We start with an antibody Fv, a heavy-chain and a light-chain variable domain, sitting against the strands of a DUF2188 domain-containing protein from an unclassified Phenylobacterium. Bear in mind that the structures are all computed, so every effect on binding is a prediction rather than a measurement.

Here is the target, which may be one domain of the full protein: MADYALFSRGQIWTLHCSLGWVRGYSTRTDALEAMTLALKGDPSAAAARLLLQDETGLVTSPPPHAFLQPG

And here is the starting design: VH: EVQLVQSGAEVKKPGESLKISCKASGYSFDYYYIGWVRQMPGKGLEWMGIIYPSSSVTRYSPSFQGQVTISADKSISTAYLQWSSLKASDTAMYYCARALFYDPYYDYWGQGTLVTVSS VL: DIQMTQSPSSLSASVGDRVTITCQASQDIIIYLNWYQQKPGKAPKLLIYDADNLHTGVPSRFSGSGSGTDFTLTISSLQPEDIATYYCQQDGGSPPWTFGQGTKVEIK

Predicted starting complex, target first:
């Protein structure tokens, strides 16, 4: 089971995974797409805990099913 | 208040097994790594490995892979460091520390457990 | 794996002196460099995280700077209670999150 966190660090968005990796993206959209792909490849994705910073700096914790739906 | 309380000092002989503990309190245990750090007498800090208690996933320094086992029991907020067969070279101070998985600097440390292995 | 090299290995300075300690990473770690203080017989304490953020309760005479591969810890006016060994540590990628070898600071 992996948890994910997404934060803005200057002009870069960093996606952190509790499995011990971090990746940088130039846009929040690209980081979310990468997180979504990782969730779709994870059989335990429904149990993942997400901690996501938005463009205004507000941090929320939406359920992973919000990212596992088509569209 | 955040606390990491480690088990007491150990005096062991080569070949014996040992499991030392790090009990966490004052925060949500599952959202943080617990890391283990070795300090041999008169030497610096060595990163040994981490566990994410929520998933039990562990990562080890190559120097310690296969040499120790890191584990956790979420029900009692406790992490463990374990040897199946101690060597004299395992004599050291062992610290546990916590880190957020998304910014893993070690903000709180246990008091340390001195392990002495001698014939 | 990323190796961390501190300079100097030890130093002696007078009370009130400005002290600098450097840490060099073998790879670009952006800003993901932490500094710890360890007094004799005690567990390490976090001083600075992510290159330049002062941890809660740490005196303002401590500061950090740097990015990429070169980082500096500065004590603007050395005090007697600052006698300790200082360690840098990187967390700029996947584990292992390695420490530097340490810098021992003494008072003349």
């Amino acid at each position: 089971m992996a948890d994910y966190a997404l934060f803005s660090r200057g002009q870069i968005w960093t996606l952190h995974c509790s499995l011990g990796w971090v990746r940088g993206y130039s846009t929040r959209t690209d980081a979310l797409e990468a997180m979504t792909l990782a969730l779709k490849g994870d059989p335990s994705a429904a149990a993942a805990r997400l901690l996501l910073q938005d463009e205004t700096g507000l941090v929320t914790s939406p359920p992973p099913h919000a990212f596992l739906q088509p569209g | 208040e955040v606390q990491l309380v480690q088990s007491g000092a150990e005096v062991k002989k080569p070949g014996e097994s040992l499991k030392i503990s790090c009990k966490a309190s004052g925060y949500s245990f599952d959202y943080y790594y617990i890391g283990w750090v070795r300090q041999m007498p008169g030497k610096g800090l060595e990163w040994m490995g981490i566990i994410y208690p929520s998933s039990s996933v562990t990562r080890y320094s190559p120097s310690f892979q296969g040499q120790v086992t890191i584990s956790a029991d979420k029900s009692i907020s406790t992490a463990y460091l374990q040897w199946s067969s101690l060597k004299a070279s395992d004599t050291a101070m062992y610290y546990c520390a916590r880190a957020l998985f998304y910014d893993p600097y070690y903000d709180y440390w246990g008091q340390g457990t001195l392990v002495t292995v001698s014939s | 794996d990323i190796q961390m090299t501190q300079s100097p290995s030890s130093l002696s300075a007078s009370v009130g002196d400005r002290v600098t300690i450097t840490c060099q990473a073998s790879q670009d770690i952006i800003i993901y460099l932490n500094w710890y203080q360890q007094k004799p017989g005690k567990a390490p304490k976090l001083l600075i995280y992510d290159a330049d953020n002062l941890h809660t309760g740490v005196p303002s005479r401590f500061s950090g700077s740097g990015s990429g591969t070169d980082f500096t810890l500065t004590i603007s006016s050395l005090q007697p209670e600052d006698i300790a060994t200082y360690y840098c540590q990187q967390d700029g990628g996947s584990p292992p999150w390695t420490f530097g070898q340490g810098t021992k600071v003494e008072i003349k």

Numbering runs sequentially along each chain, without an antibody numbering scheme. In CDR-H3, heavy-chain Phe101 and Tyr102 lie across the target's strands around Ala5 and His16. Heavy-chain Tyr33, Val57 and Arg59 meet the target's loop at Ser18 and Leu19, while heavy-chain Tyr31, Tyr52 and Ser55 reach the target's Arg49, Asp3 and Met1, respectively. Light-chain Tyr32 and Pro95 touch the target's Arg9 and Gly20. Each round makes one swap in the best design so far, which we call the parent.

We begin with light-chain Ser94Gly, in CDR-L3. As far as binding the target goes, this swap is predicted to be neutral. The serine only grazes the target's Gly20 and Trp21, and glycine still grazes Gly20. There seems to be little to lose by removing this side chain, and we keep the parent.

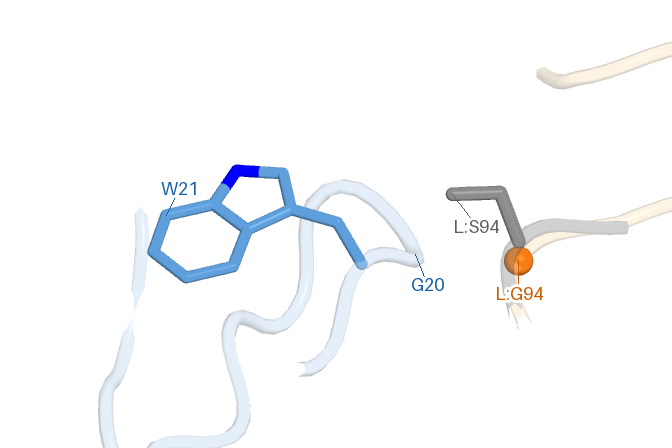
Light-chain Ser94Gly near the target's Gly20 and Trp21, with the old side chain in gray, the new one in orange and target residues in blue. Each close-up shows one of several predicted models, with close polar atoms joined by dashes; the discussion ignores those that don't recur across predictions.

Next is heavy-chain Phe101Trp, in CDR-H3. With this variant, binding is expected to decrease relative to the parent. The phenylalanine rests on the target's Asp3, Tyr4, Ala5, His16 and Ser18, whereas the tryptophan variant cannot be placed reliably. The larger ring may not fit this patch, though without a trustworthy structure that is a guess. The parent stays.

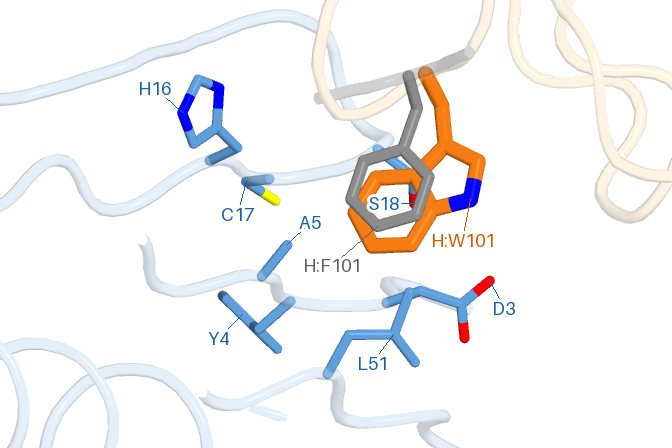
Heavy-chain Phe101Trp with the target's Asp3, Tyr4, Ala5, His16, Cys17, Ser18 and Leu51.

Now take light-chain Tyr32Phe, in CDR-L1. With it in place, the target is predicted to be engaged about as well as by the parent. Dropping the hydroxyl removes a hydrogen bond to the target's Arg9, and the ring leaves that arginine for Thr14. Meanwhile, light-chain Asp50 forms a salt bridge with the target's Arg9, and light-chain Ile30 and Ile31 meet the target's Ile12 and Arg9, respectively. Gains and losses appear to cancel, so the swap is not carried forward.

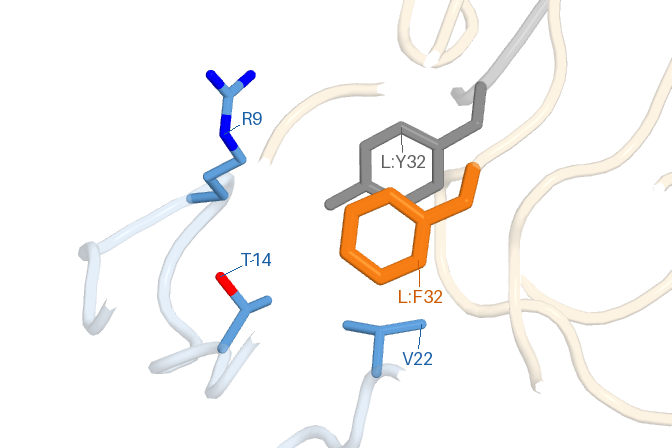
Light-chain Tyr32Phe with the target's Arg9, Thr14 and Val22.

Light-chain Gly93Ser, in CDR-L3, is computed to be neutral for binding. Glycine and serine both just brush the target's Val22. The added hydroxyl finds no partner on the target, and the parent is unchanged.

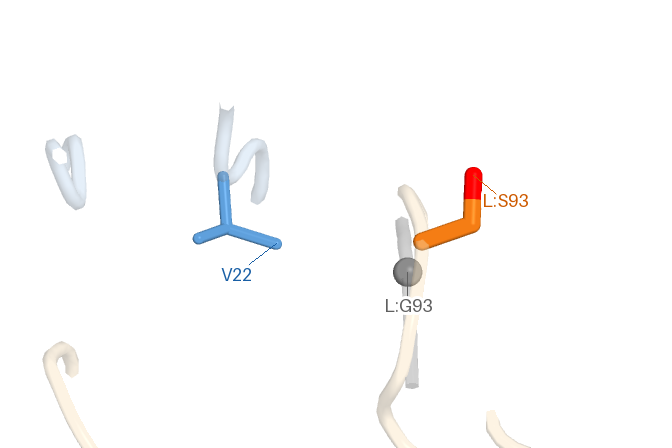
Light-chain Gly93Ser beside the target's Val22.

When we consider heavy-chain Tyr102Thr, in CDR-H3, expected binding falls below the parent's. The tyrosine covers the target's Ala5, Phe7, His16 and Leu51, a largely nonpolar patch that suits a broad ring. Threonine is probably too short to span it, and the variant has no dependable placement. Tyrosine stays.

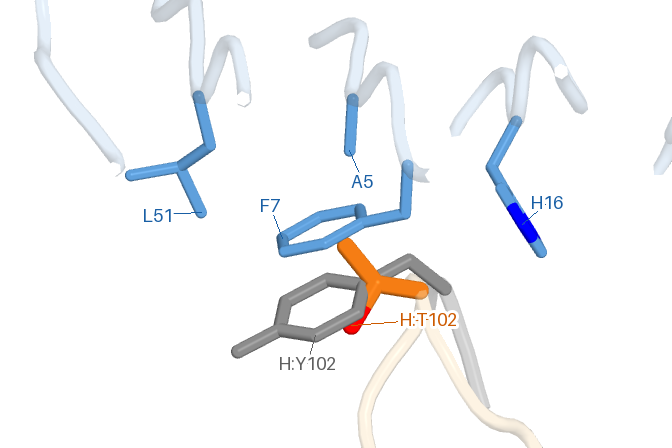
Heavy-chain Tyr102Thr with the target's Ala5, Phe7, His16 and Leu51.

With heavy-chain Tyr33Glu in CDR-H1, the modelled design engages the target worse than the parent does. The tyrosine leans on the target's Ser18 and hydrogen bonds to its backbone. With glutamate, the binding geometry becomes uncertain. A flexible, charged side chain is plausibly a poor substitute for a rigid ring that can donate a hydrogen bond, and we leave the swap behind.

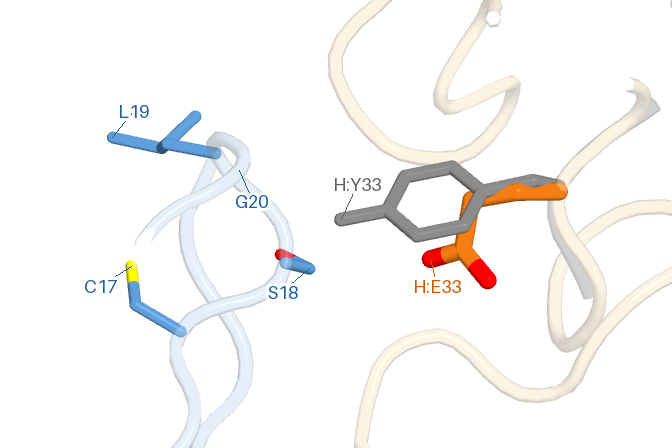
Heavy-chain Tyr33Glu with the target's Cys17, Ser18, Leu19 and Gly20.

We return to CDR-L3 for light-chain Ser94Asp. For binding, the prediction is that this swap is beneficial. Where serine made only glancing contact, aspartate settles against the target's Trp21 and forms a salt bridge with Arg23. Elsewhere, heavy-chain Tyr33 gains a hydrogen bond to the target's Cys17 backbone, light-chain Tyr32 gains one to the target's Thr14, and light-chain Ile30 meets the target's Ile12. Since glycine here made no difference, the benefit likely comes from adding a negative charge within reach of an arginine. This variant becomes the parent.

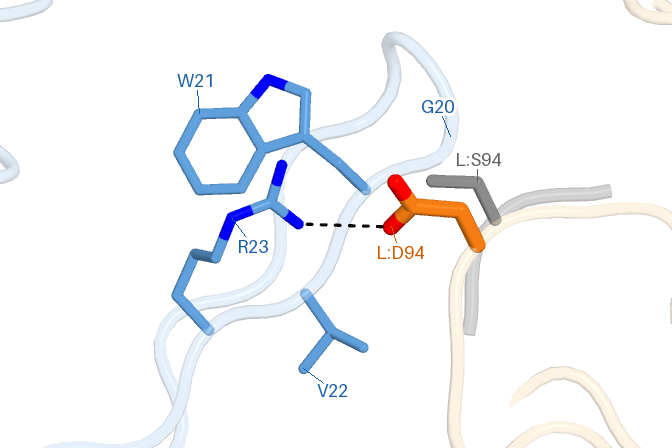
Light-chain Ser94Asp with the target's Gly20, Trp21, Val22 and Arg23.

On that parent we try heavy-chain Tyr31Phe, in CDR-H1, and binding is expected to increase greatly. The tyrosine lay against the target's Arg49; phenylalanine keeps that contact and also reaches Leu51. Heavy-chain Asp30 now forms a salt bridge with the target's Arg49, heavy-chain Ser54 hydrogen bonds to the same arginine, and light-chain Trp97 meets the target's Gly20. Perhaps losing the hydroxyl lets the ring sit in a more nonpolar spot while its neighbours take up the arginine's charged end. We carry this swap forward too.

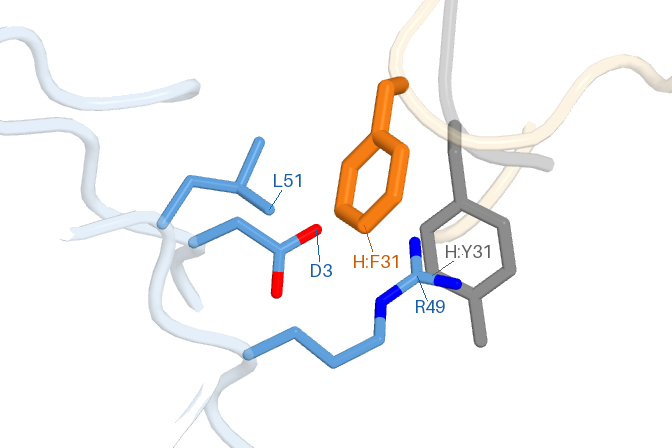
Heavy-chain Tyr31Phe with the target's Asp3, Arg49 and Leu51.

Light-chain Tyr32Phe comes up again, now alongside light-chain Asp94 and heavy-chain Phe31. With it in place, the target is predicted to be engaged better than by the parent. In this parent, the tyrosine touches the target's Arg9, Thr14 and His16 and hydrogen bonds to Thr14. Phenylalanine gives up that bond and the His16 contact but keeps both Arg9 and Thr14, while the backbone of heavy-chain Tyr102 gains a hydrogen bond to the target's Arg9. The same swap was neutral earlier, when the ring left Arg9, so its value seems to depend on the surrounding interface. It joins the parent.

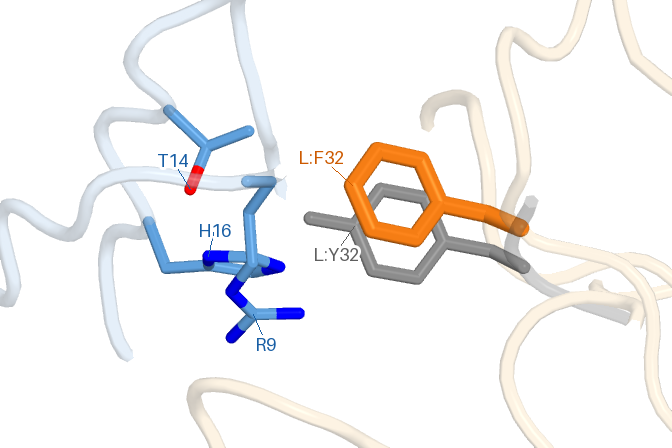
Light-chain Tyr32Phe with the target's Arg9, Thr14 and His16.

Heavy-chain Phe101Thr, in CDR-H3, is predicted to be strongly detrimental to binding. The phenylalanine by now touches the target's Cys17 as well as its earlier partners, and the threonine variant yields no trustworthy arrangement. With both a larger and a smaller residue faring worse, this site appears to suit a ring of phenylalanine's size. We keep it.

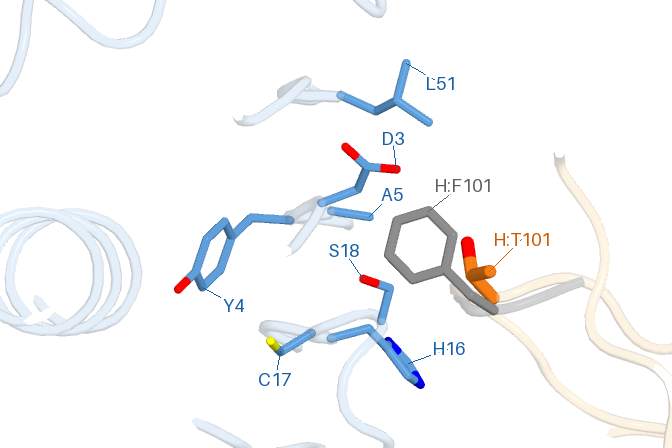
Heavy-chain Phe101Thr, laid onto the parent's pose, with the target's Asp3, Tyr4, Ala5, His16, Cys17, Ser18 and Leu51.

For heavy-chain Tyr33Ile, in CDR-H1, expected binding drops far below the parent's. The tyrosine here hydrogen bonds to the backbone of the target's Cys17, Ser18 and Gly20, while isoleucine makes no lasting contact. CDR-H2 rearranges too: heavy-chain Tyr52 loses its bond to the target's Asp3 and touches Gly20, heavy-chain Ser54 bonds to the target's Asp3 and Ser18, and heavy-chain Ser55 leaves the target's Met1. The bond from heavy-chain Tyr102 to the target's Arg9 also goes. Neither charge nor plain hydrophobic bulk seems to replace the tyrosine's ring and hydroxyl, so it stays.

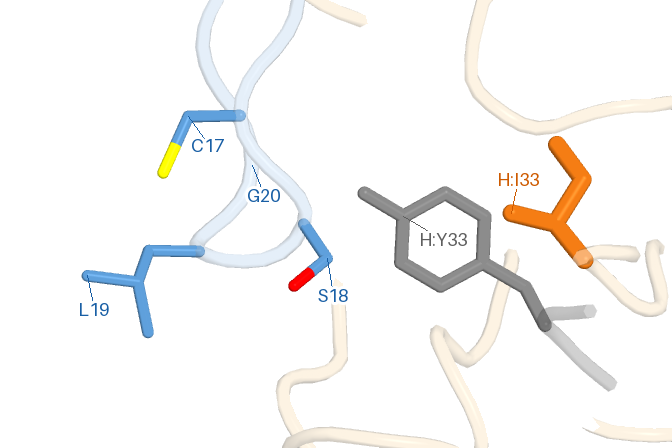
Heavy-chain Tyr33Ile with the target's Cys17, Ser18, Leu19 and Gly20.

Next door is heavy-chain Ile34Met, which leaves the target much less well engaged, according to the prediction. Neither residue has a persistent contact with the target, yet the salt bridge between heavy-chain Asp30 and the target's Arg49 disappears. This position usually faces into the antibody, so methionine may disturb the support beneath CDR-H1; direct contacts do not explain the result. The parent stands.

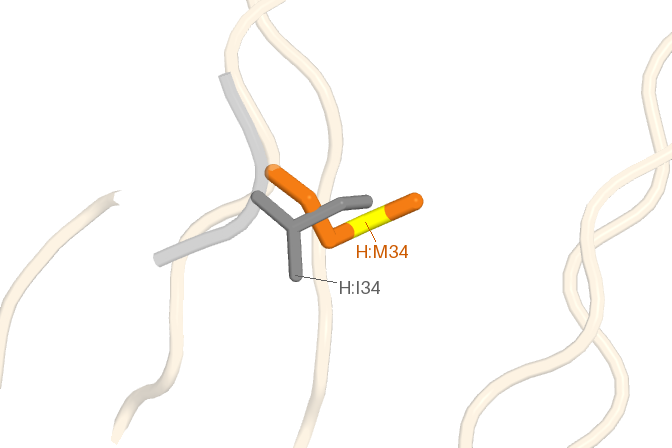
Heavy-chain Ile34Met, with no target residue close enough to be drawn.

In terms of predicted binding, light-chain Pro95His, in CDR-L3, is neutral. Proline rests against the target's Gly20, which histidine only skims. Light-chain Phe32 picks up the target's Val22, while light-chain Ile30 loses the target's Ile12. It looks like an even trade, and we retain proline.

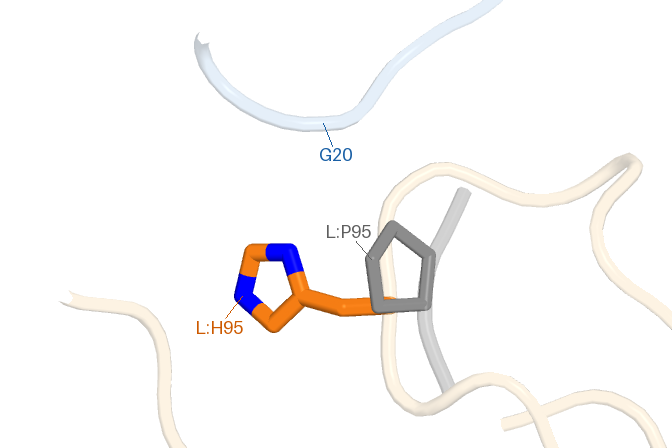
Light-chain Pro95His beside the target's Gly20.

Turning to heavy-chain Asp30Trp, in CDR-H1, we see a large decrease in expected binding. Tryptophan lies against the target's Arg49 but cannot reproduce aspartate's salt bridge to it. Heavy-chain Ser55 also loses the target's Met1, although light-chain Ile31 gains the target's Gly10. Charge pairing apparently matters more here than added surface, and aspartate stays.

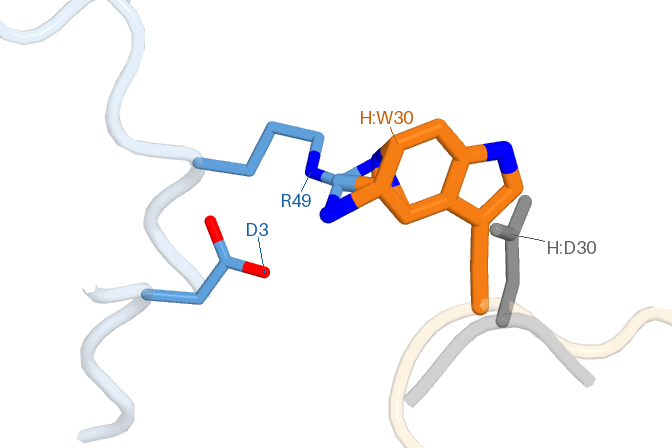
Heavy-chain Asp30Trp with the target's Asp3 and Arg49.

With heavy-chain Tyr102Asn in CDR-H3, the target is predicted to be engaged far worse than by the parent. Besides covering its nonpolar patch, the tyrosine in this parent makes backbone hydrogen bonds to the target's Arg9 and His16. The asparagine variant cannot be positioned with any certainty. As with threonine, a small polar side chain probably leaves the patch uncovered, and we set it aside.

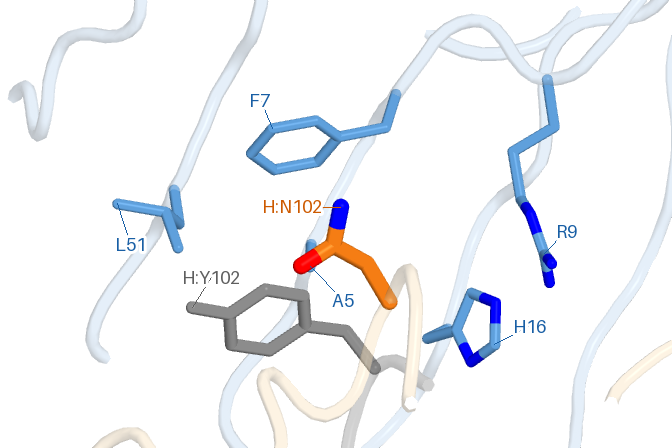
Heavy-chain Tyr102Asn with the target's Ala5, Phe7, Arg9, His16 and Leu51.

At the same position, heavy-chain Tyr102Leu is computed to be highly detrimental to binding. Again no reliable complex emerges, even though leucine is hydrophobic. Taken with threonine and asparagine, this suggests that the surface around the target's Phe7 and His16 needs the reach and flat face of a ring. The parent keeps its tyrosine.

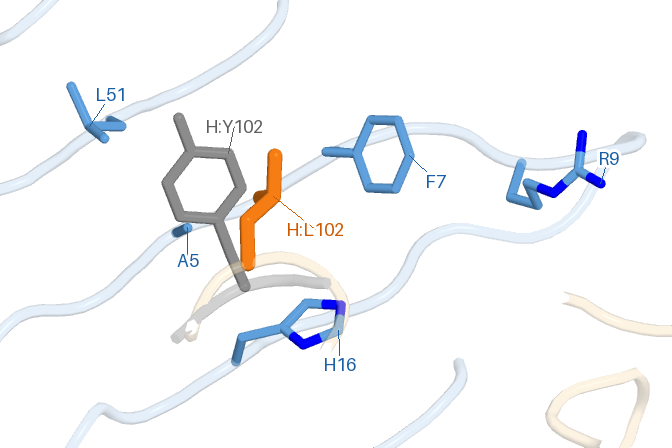
Heavy-chain Tyr102Leu with the target's Ala5, Phe7, Arg9, His16 and Leu51.

Now consider heavy-chain Tyr52Val, in CDR-H2, where binding is expected to fall sharply relative to the parent. The tyrosine hydrogen bonds to the target's Asp3 and rests against both Asp3 and Ser18. Valine has neither the length nor the hydroxyl for that job, which may be why the variant's placement is uncertain. We do not take it forward.

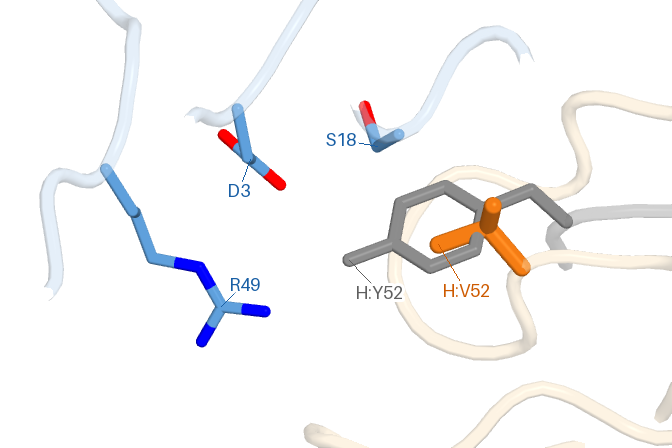
Heavy-chain Tyr52Val with the target's Asp3, Ser18 and Arg49.

The best design overall therefore carries light-chain Ser94Asp, heavy-chain Tyr31Phe and light-chain Tyr32Phe. It is predicted to bind far better than the starting design, and its interface is modelled with confidence.

Here is its sequence: VH: EVQLVQSGAEVKKPGESLKISCKASGYSFDFYYIGWVRQMPGKGLEWMGIIYPSSSVTRYSPSFQGQVTISADKSISTAYLQWSSLKASDTAMYYCARALFYDPYYDYWGQGTLVTVSS VL: DIQMTQSPSSLSASVGDRVTITCQASQDIIIFLNWYQQKPGKAPKLLIYDADNLHTGVPSRFSGSGSGTDFTLTISSLQPEDIATYYCQQDGGDPPWTFGQGTKVEIK

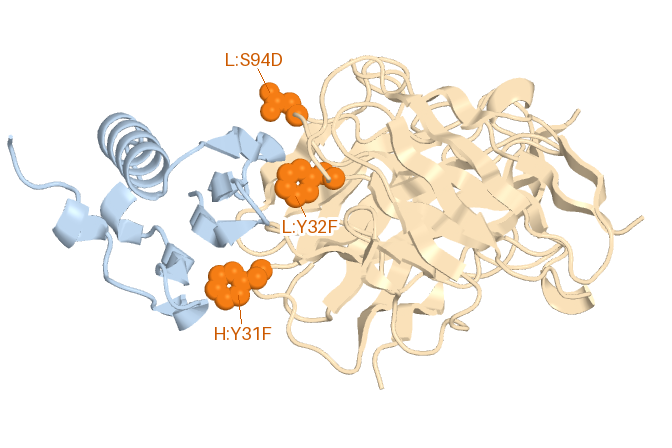
The whole final complex, with the target in pale blue, the binder in pale orange and the side chains that differ from the start as orange spheres.

So what does this target want? The predictions favor an aromatic centre, with heavy-chain Phe101 and Tyr102 covering the strands around the target's Ala5, Phe7 and His16. Beside them, they favor tyrosines that both cover surface and hydrogen bond: heavy-chain Tyr33 to the backbone around the target's Ser18, and heavy-chain Tyr52 to the target's Asp3.

Around that centre, the predictions favor acidic partners for the target's arginines. Heavy-chain Asp30 pairs with the target's Arg49, light-chain Asp94 with the target's Arg23, and heavy-chain Asp103 and light-chain Asp50, though never varied, with the target's Arg9. Phenylalanine is preferred to tyrosine at heavy-chain position 31 and, once the other swaps are present, at light-chain position 32, where each ring lies against an arginine.

Light-chain positions 93 and 95 tolerate the swaps tried, with no predicted gain. What the predictions advise against is replacing the central rings with smaller or charged side chains, enlarging heavy-chain Phe101 to tryptophan, trading the charge of heavy-chain Asp30 for bulk, and assuming that a residue such as heavy-chain Ile34 is free to change because it does not touch the target.